The target is a bacterial beta-hydroxyacyl-ACP dehydratase.

Target sequence: MDNDIRNEFEKGTAKPYNILPHSFPFVMLDKVLDVEKGRRGKGEKLVTCDDYPGRGDMFPQVLLLEASAQLSGIVSGREEGGYLAGMKNIHFEKNVMPGDVVEFESVMQGVFGGMYIFRVSARVGNETVMKGDIYLALA

Starting minibinder sequence: EEFVVFLLGHPPLEGFTKSQLYKALEIYYELVQEVSGSPDLEAFERQRDRIVDRLARRFAREAGPSPEQSRRFKKFLRKAFRLILRFALENQ

Predicted structure:
Amino acid sequence: MDNDIRNEFEKGTAKPYNILPHSFPFVMLDKVLDVEKGRRGKGEKLVTCDDYPGRGDMFPQVLLLEASAQLSGIVSGREEGGYLAGMKNIHFEKNVMPGDVVEFESVMQGVFGGMYIFRVSARVGNETVMKGDIYLALA
Amino acid sequence: EEFVVFLLGHPPLEGFTKSQLYKALEIYYELVQEVSGSPDLEAFERQRDRIVDRLARRFAREAGPSPEQSRRFKKFLRKAFRLILRFALENQ
């Protein structure tokens, strides 16, 4: 059973990249700071009106999660890429608007089976805008 | 510079517009949330086709894909459902 899931994952993500060009539209972080692989790291994003389609006022909460997942992948030191496989206790405390500089932090909590567990948070200034735990299935 | 997680860079979604990819990401994260919150993963698995159909119809309605893009997204959803669910079951 475990081998089938890993094989399916590997086949389904043939040649996945966990390294993208800096200007590629799927990179959610402008900077990555203070990375201690296997432990923790920080990232930063200046939110602009051009970062997301549509309804303009608020930066989508799903993109805060994607940015956190991208940072967590970097913190893990795994280069093959992967998927967000779970989330727990996710709280969105405040809306993020164009002009905000969001600081992300990811702290690796452990590895269980094929899942890497990270405690994540995002802040604007001193105010938390998102926090919780995410689970990445990394190759 | 070596930034990467490729949650959006999955090959089955190549050629989708930026707007389509953001909608796909939104739907994917909702699927992850639903699996993570399910008290009965076996019952959830039995509803796979219904759940995949619902999410694929939402994508068609909200992202305006071509018929070919819709088929690719639905195939992607079935695969994602199976992988996420198996990881969740394996790590209970």
């Amino acid at each position: 059973m475990d081998n089938d899931i890993r094989n399916e994952f590997e086949k389904g993500t043939a040649k996945p990249y966990n390294i993208l060009p800096h200007s590629f539209p799927f990179v959610m972080l402008d900077k990555v700071l203070d990375v201690e692989k296997g432990r923790r790291g920080k990232g930063e994003k200046l939110v602009t009106c051009d970062d997301y389609p549509g309804r303009g006022d608020m930066f989508p909460q799903v993109l805060l999660l994607e940015a956190s997942a991208q940072l967590s992948g970097i913190v893990s030191g795994r280069e093959e890429g992967g998927y967000l496989a779970g989330m727990k206790n996710i709280h969105f405390e405040k809306n993020v608007m164009p002009g905000d500089v969001v600081e992300f932090e990811s702290v690796m909590q452990g590895v269980f089976g094929g899942m890497y567990i990270f405690r994540v948070s995002a802040r604007v200034g001193n105010e938390t805008v998102m926090k919780g735990d995410i689970y990445l299935a990394l190759a | 510079e070596e930034f990467v997680v490729f949650l959006l860079g999955h090959p089955p979604l190549e050629g989708f517009t930026k707007s389509q990819l953001y909608k796909a990401l939104e739907i994917y994260y909702e699927l992850v949330q639903e699996v993570s919150g399910s008290p009965d993963l076996e019952a959830f698995e039995r509803q796979r086709d219904r759940i995949v159909d619902r999410l694929a119809r939402r994508f068609a309605r909200e992202a305006g894909p071509s018929p070919e893009q819709s088929r690719r997204f639905k195939k992607f959803l079935r695969k994602a459902f199976r992988l996420i669910l198996r990881f969740a079951l394996e790590n209970q």

All structures and effects on binding described here come from computational models of the complex, not from measurements.

## Round 1

Mutating binder Leu8 to Arg, Tyr29 to Leu and Arg82 to Asn is predicted to weaken binding. Leu29 keeps hydrophobic contact with target Val62, Leu65 and Leu84 but cannot reproduce tyrosine's hydrogen bond to target Glu66. That loss may contribute, although the pose also shifts.

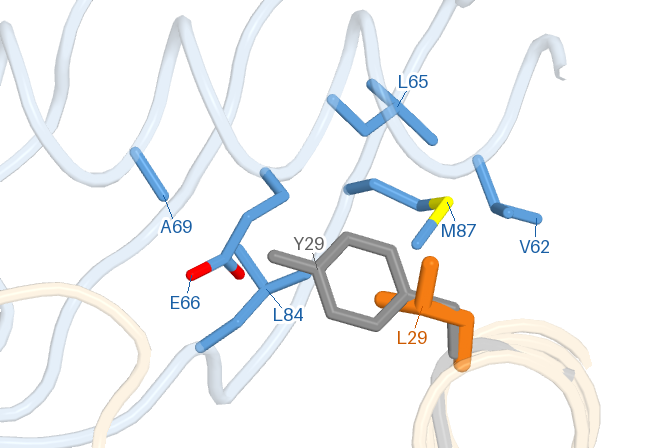
Binder Tyr29 to Leu near target Val62, Leu65 and Glu66, with the old side chain gray, the new one orange and target residues blue. The close-ups each come from a single predicted structure, whose polar contacts are dashed; a bond that most other predictions lack is treated as absent in the text.

## Round 2

Binder Phe6 to Gly, Tyr29 to Ala, Glu90 to Met and Asn91 to Gln are together predicted to be neutral. Ala29 gives up tyrosine's packing and hydrogen bond, while Met90 gains target Phe112 and Gly113. New contacts in the shifted pose may offset the loss.

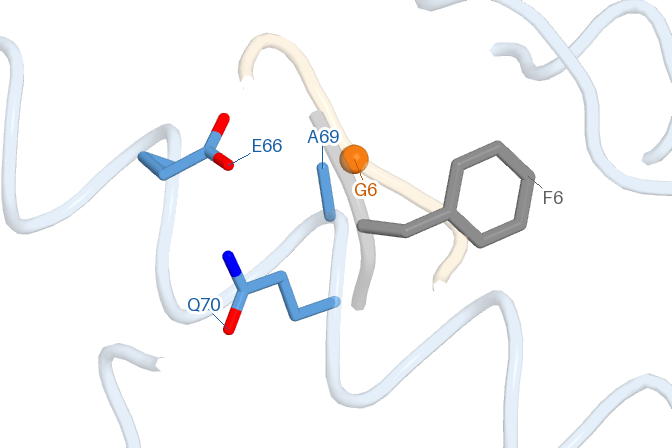
Binder Phe6 to Gly near target Glu66, Ala69 and Gln70, with the old binder overlaid on the new pose.

## Round 3

Binder Glu2 to Ala, Val4 to Pro, Leu7 to Met and Val32 to Ile leave predicted binding essentially unchanged. Met7 and Ile32 remain hydrophobic and still contact target Leu84. New hydrogen bonds from the binder loop's backbone may balance those lost by binder Tyr29 and Ser36.

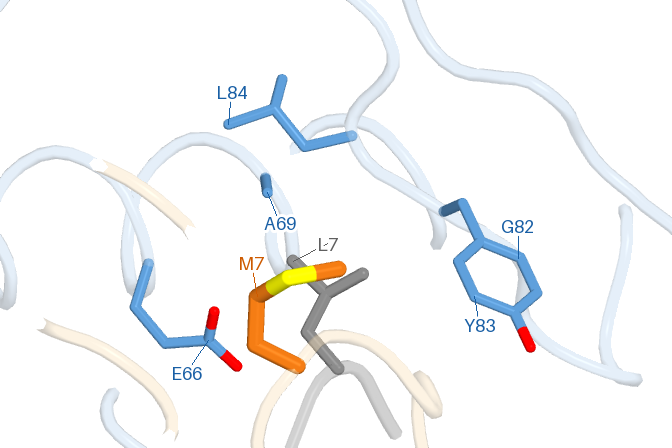
Binder Leu7 to Met near target Glu66 and Leu84.

## Round 4

Changing binder Phe6 to Val, Tyr22 to Trp and Tyr29 to Asn is predicted to be strongly deleterious. Both tyrosines anchored the first helix in the parent sequence, but the mutant cannot be placed reliably, so its contacts offer no explanation.

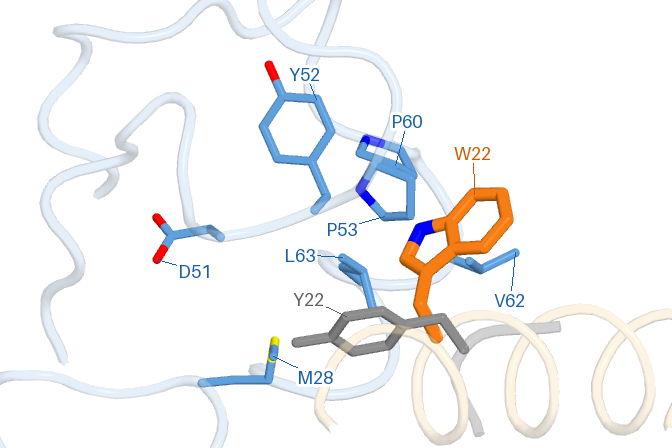
Binder Tyr22 to Trp near target Asp51, Tyr52, Pro53 and Leu63.

## Round 5

Binder Phe6 to Asn, Lys18 to His and Tyr29 to Glu are predicted to weaken binding. Glu29 places a negative charge beside target Glu66, formerly a hydrogen-bond partner, and among hydrophobic side chains. Repulsion is a plausible cause.

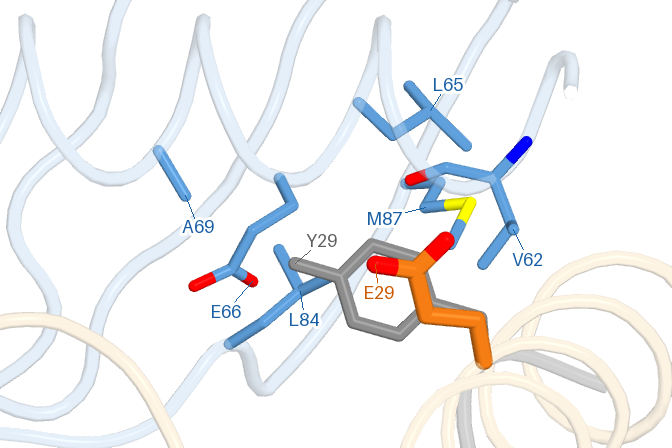
Binder Tyr29 to Glu near target Val62, Leu65 and Glu66.

## Round 6

With binder Leu7 to Val, Val32 to Asp and Glu90 to Trp, predicted binding weakens sharply. The shorter Val7 loses target Ala69, Tyr83 and Leu84, and Asp32 brings charge to a nonpolar site, retaining only target Met87. These losses probably outweigh Trp90's packing against target Phe112 and Tyr135.

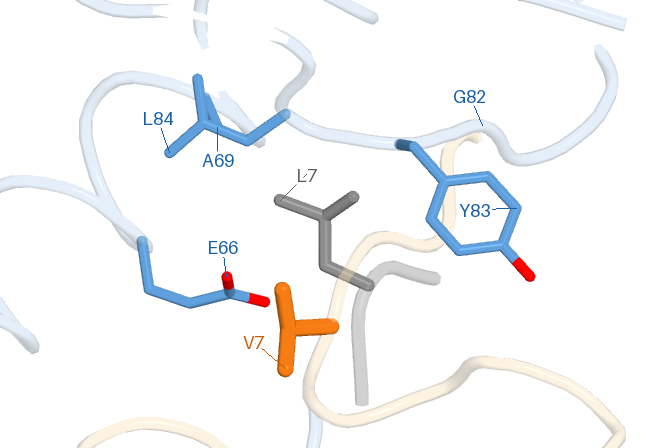
Binder Leu7 to Val near target Glu66, Ala69, Tyr83 and Leu84.

## Round 7

The combination of binder Phe6 to Ile, Tyr22 to Phe and Tyr28 to Glu is predicted to be deleterious. Ile6 gains hydrophobic contacts, but Phe22 and Glu28 lose the tyrosines' hydrogen bonds to the backbone of target Asp51 and Leu84, respectively. Either loss could contribute.

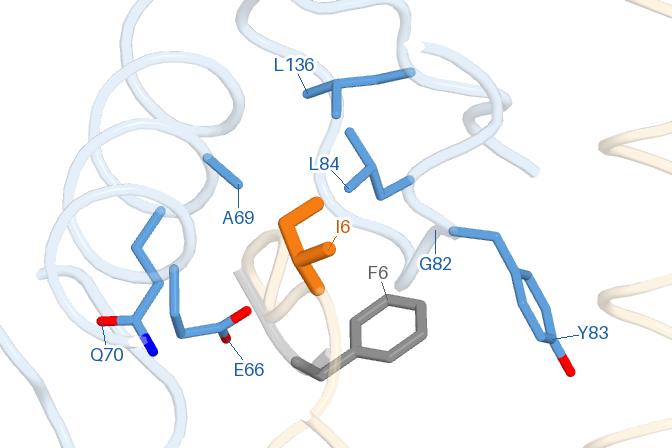
Binder Phe6 to Ile near target Ala69, Tyr83 and Leu136.

## Round 8

Binder Phe6 to Gly, Tyr28 to Asn and Lys79 to Glu are predicted to be neutral. Asn28 leaves target Tyr83, which binder Glu79 now contacts. The hydrogen bonds of binder Tyr22 and Tyr28 both disappear, so their loss alone is unlikely to explain round 7.

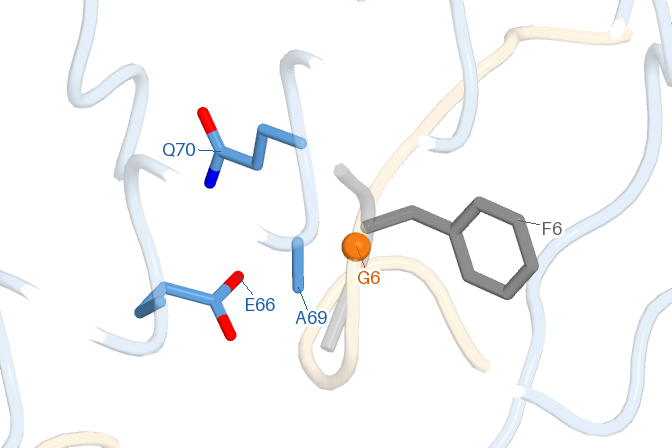
Binder Phe6 to Gly near target Glu66, Ala69 and Gln70, with the old binder overlaid on the new pose.

## Round 9

Mutating binder Leu8 to Val, Tyr29 to Phe and Arg86 to Glu has little predicted effect. Phe29 preserves packing against target Val62, Leu65, Glu66 and Leu84, suggesting that the hydroxyl is dispensable when the ring remains.

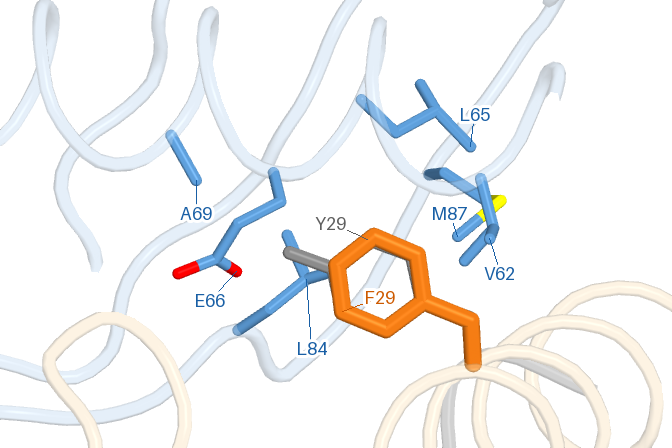
Binder Tyr29 to Phe near target Val62, Leu65, Glu66 and Leu84.

## Round 10

Binder His10 to Arg, Leu21 to Phe and Ser36 to Gly are jointly predicted to be neutral. Arg10 loses target Tyr83, Gly36 cannot make serine's hydrogen bond to the target Met87 backbone, and Phe21 trades target Phe26 for Pro25. The original contacts appear replaceable.

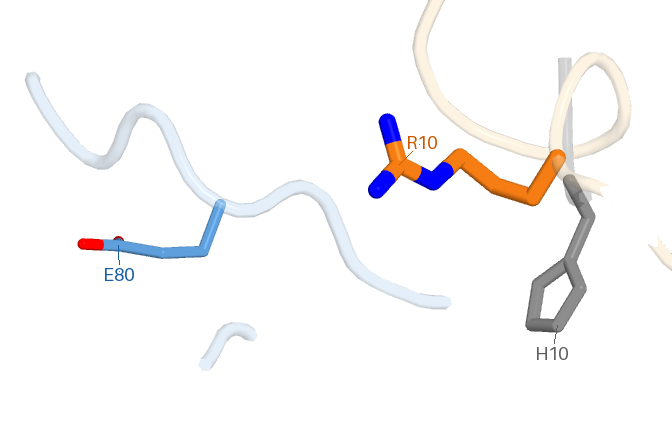
Binder His10 to Arg with target Glu80, the old binder overlaid on the new pose.

## Round 11

After binder Glu45 to Ala, Arg86 to Gln and Glu90 to Leu, predicted binding is much the same. None of the original residues contacts the target persistently, and Leu90 only grazes target Gly113.

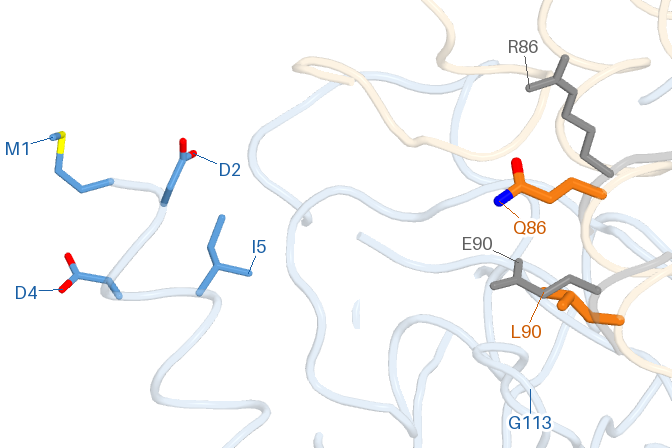
Binder Glu90 to Leu and Arg86 to Gln, shown with target Asp4, Ile5 and Gly113.

## Round 12

Binder Val5 to Trp, Phe6 to Gly and Ile84 to Ser are predicted to strengthen binding, and this variant becomes the parent sequence. Where isoleucine made only marginal contact, Ser84 hydrogen-bonds to the target Ala85 backbone. In the shifted pose, binder Ala80 and Leu83 gain target Tyr83 and Ala137, respectively, while Trp5 makes only light contact. Closer seating of the third helix may explain the gain, though no mutation is tested alone.

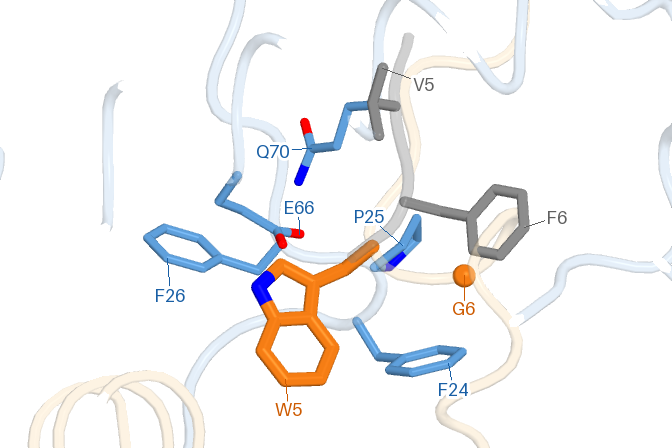
Binder Val5 to Trp and Phe6 to Gly near target Phe26, Glu66 and Gln70, with the old binder overlaid on the new pose.

## Round 13

Binder Trp5 to Gly, His10 to Asn and Ser19 to Arg are predicted to be deleterious. The replaced residues contact the target lightly at most, so the cause may be indirect: the pose shifts, and binder Glu14, Lys18 and Tyr22 lose packing.

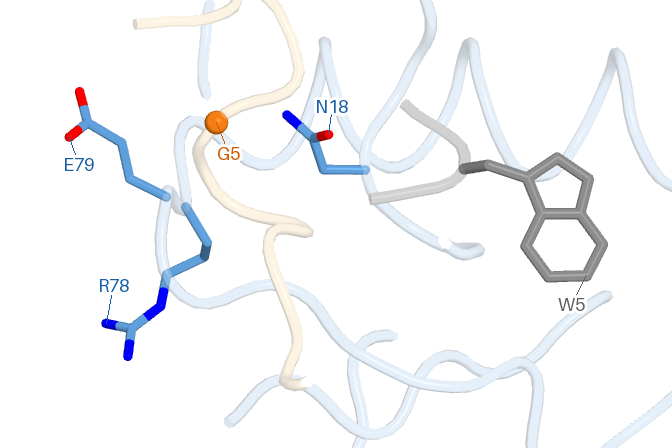
Binder Trp5 to Gly near target Arg78 and Glu79, with the old binder overlaid on the new pose.

## Round 14

Mutating binder Glu1 to Gln, Leu8 to Ile, Gln33 to Pro and Leu83 to Phe is predicted to weaken binding greatly. The mutated sites keep their contacts, but binder Phe3, Glu14 and Tyr29 lose some. Proline lacks a backbone amide hydrogen and may disturb the first helix where it meets target Met87.

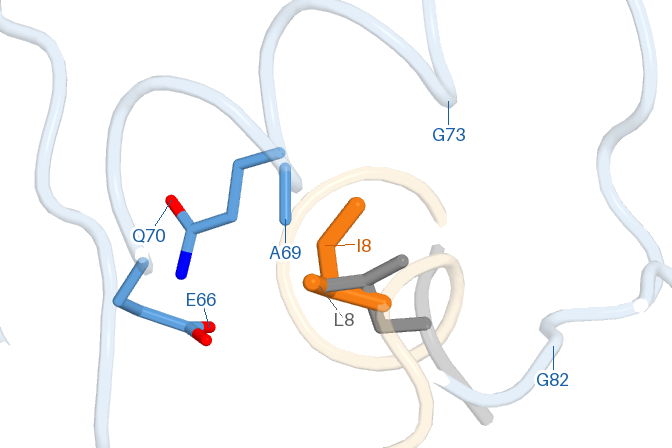
Binder Leu8 to Ile near target Glu66 and Ala69, with the old binder overlaid on the new pose.

## Round 15

Predicted binding weakens with binder Phe16 to Tyr, Tyr22 to Lys and Glu90 to Lys. Lys22 contacts target Pro53 and Pro60 but loses Phe26, Asp51, Tyr52 and Leu63, a largely nonpolar patch that probably suits tyrosine better. Lys90's new hydrogen bond to the target Gly113 backbone apparently does not compensate.

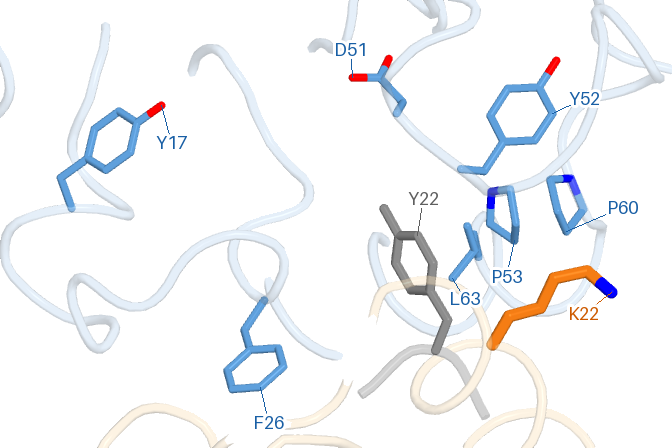
Binder Tyr22 to Lys near target Phe26, Tyr52, Pro53 and Leu63.

## Round 16

Binder Glu1 to His, Leu8 to Ala, Lys18 to Pro and Phe87 to Val are predicted to be beneficial and are carried forward as the parent sequence. Although the mutated sites lose contacts, Val87 retains target Ala85, Met115 and Tyr135. Smaller side chains may let the binder settle differently: its Asn91 now hydrogen-bonds to target Tyr135, and its Leu21 and Tyr22 gain target Pro25 and Pro60, respectively.

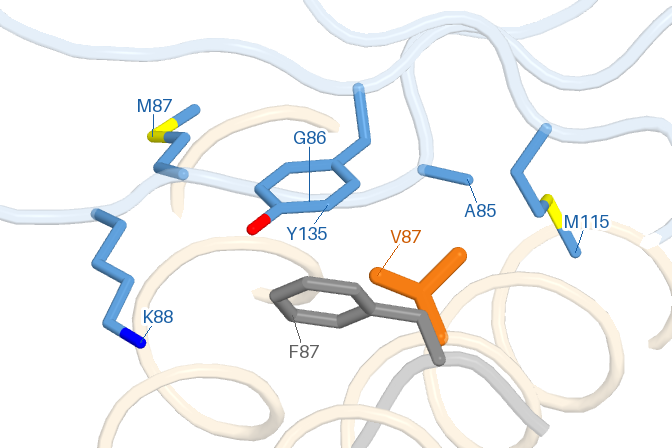
Binder Phe87 to Val near target Ala85, Met115 and Tyr135.

## Round 17

Binder Phe3 to Val, Leu21 to Val, Tyr29 to Leu and Gln33 to Asn are predicted to be highly deleterious. Every side chain shrinks: Val3 loses target Val27, Val32 and Ile74, Val21 loses target Pro25 and Phe26, and Leu29 loses target Glu66. The cumulative loss of packing is the likely cause.

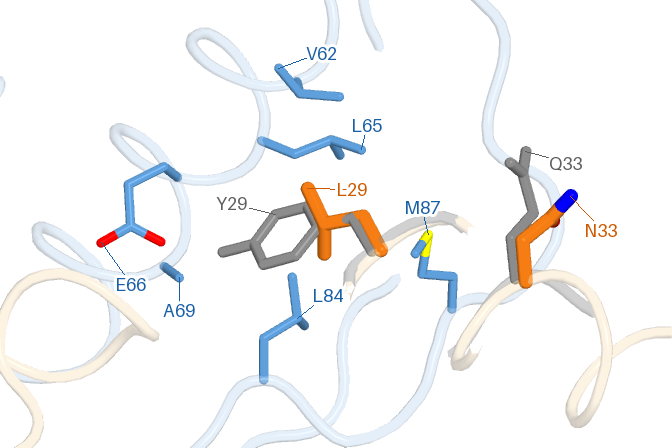
Binder Tyr29 to Leu and Gln33 to Asn near target Glu66, Leu84 and Met87.

## Round 18

Changing binder Gly6 to Pro, Leu21 to His and Val87 to Ala is predicted to be neutral. His21 still packs against target Phe26, and Ala87 keeps target Ala85 and Met115 while losing Tyr135, apparently preserving enough contact.

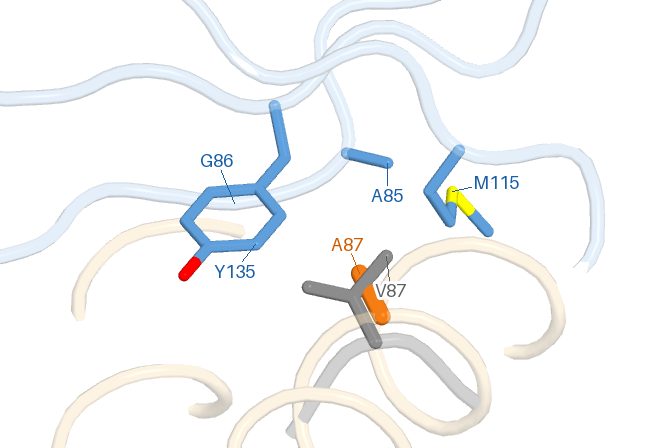
Binder Val87 to Ala near target Ala85, Met115 and Tyr135.

## Final design and target preferences

The best design combines the mutations of rounds 12 and 16. It has a confidently modelled interface and is predicted to bind far more strongly than the starting design.

Final sequence: HEFVWGLAGHPPLEGFTPSQLYKALEIYYELVQEVSGSPDLEAFERQRDRIVDRLARRFAREAGPSPEQSRRFKKFLRKAFRLSLRVALENQ

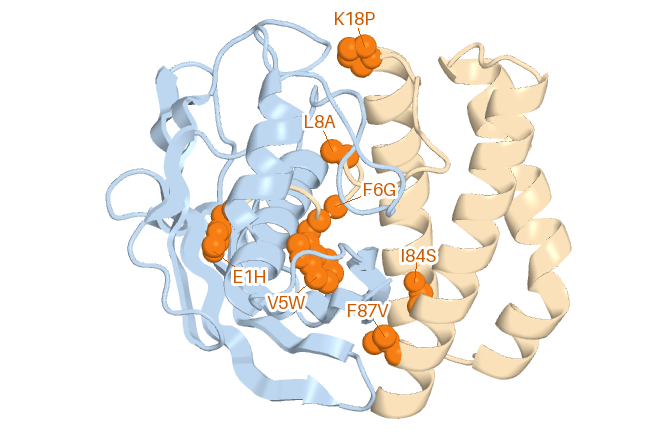
The final complex, with the target pale blue, the binder pale orange and the side chains changed from the start as orange spheres.

The predictions favor a largely hydrophobic first helix, with tyrosine at binder position 22 against target Pro53, Pro60 and Leu63. Binder position 29 suits tyrosine or phenylalanine against target Val62, Leu65, Glu66 and Leu84, although alanine is tolerated in one combination. Valine or isoleucine fits binder position 32 beside target Met87, and position 21 appears to need enough reach to meet target Pro25 or Phe26.

In the binder's loop, the models favor Phe3 against target Ile74 and leucine or methionine at position 7. Binder Trp5 ultimately packs against target Gly81, Gly82 and Leu138 and hydrogen-bonds to the backbone of target Gly73 and Arg78. On the third helix, the favored arrangement has Ser84 bonded to the target Ala85 backbone, a small nonpolar residue at position 87, and Asn91 bonded to target Tyr135.

The predictions argue against acidic residues at binder positions 29 and 32, lysine at 22, proline at 33, and shrinking several hydrophobic anchors at once. Because mutations are always tested in groups, each preference remains an inference.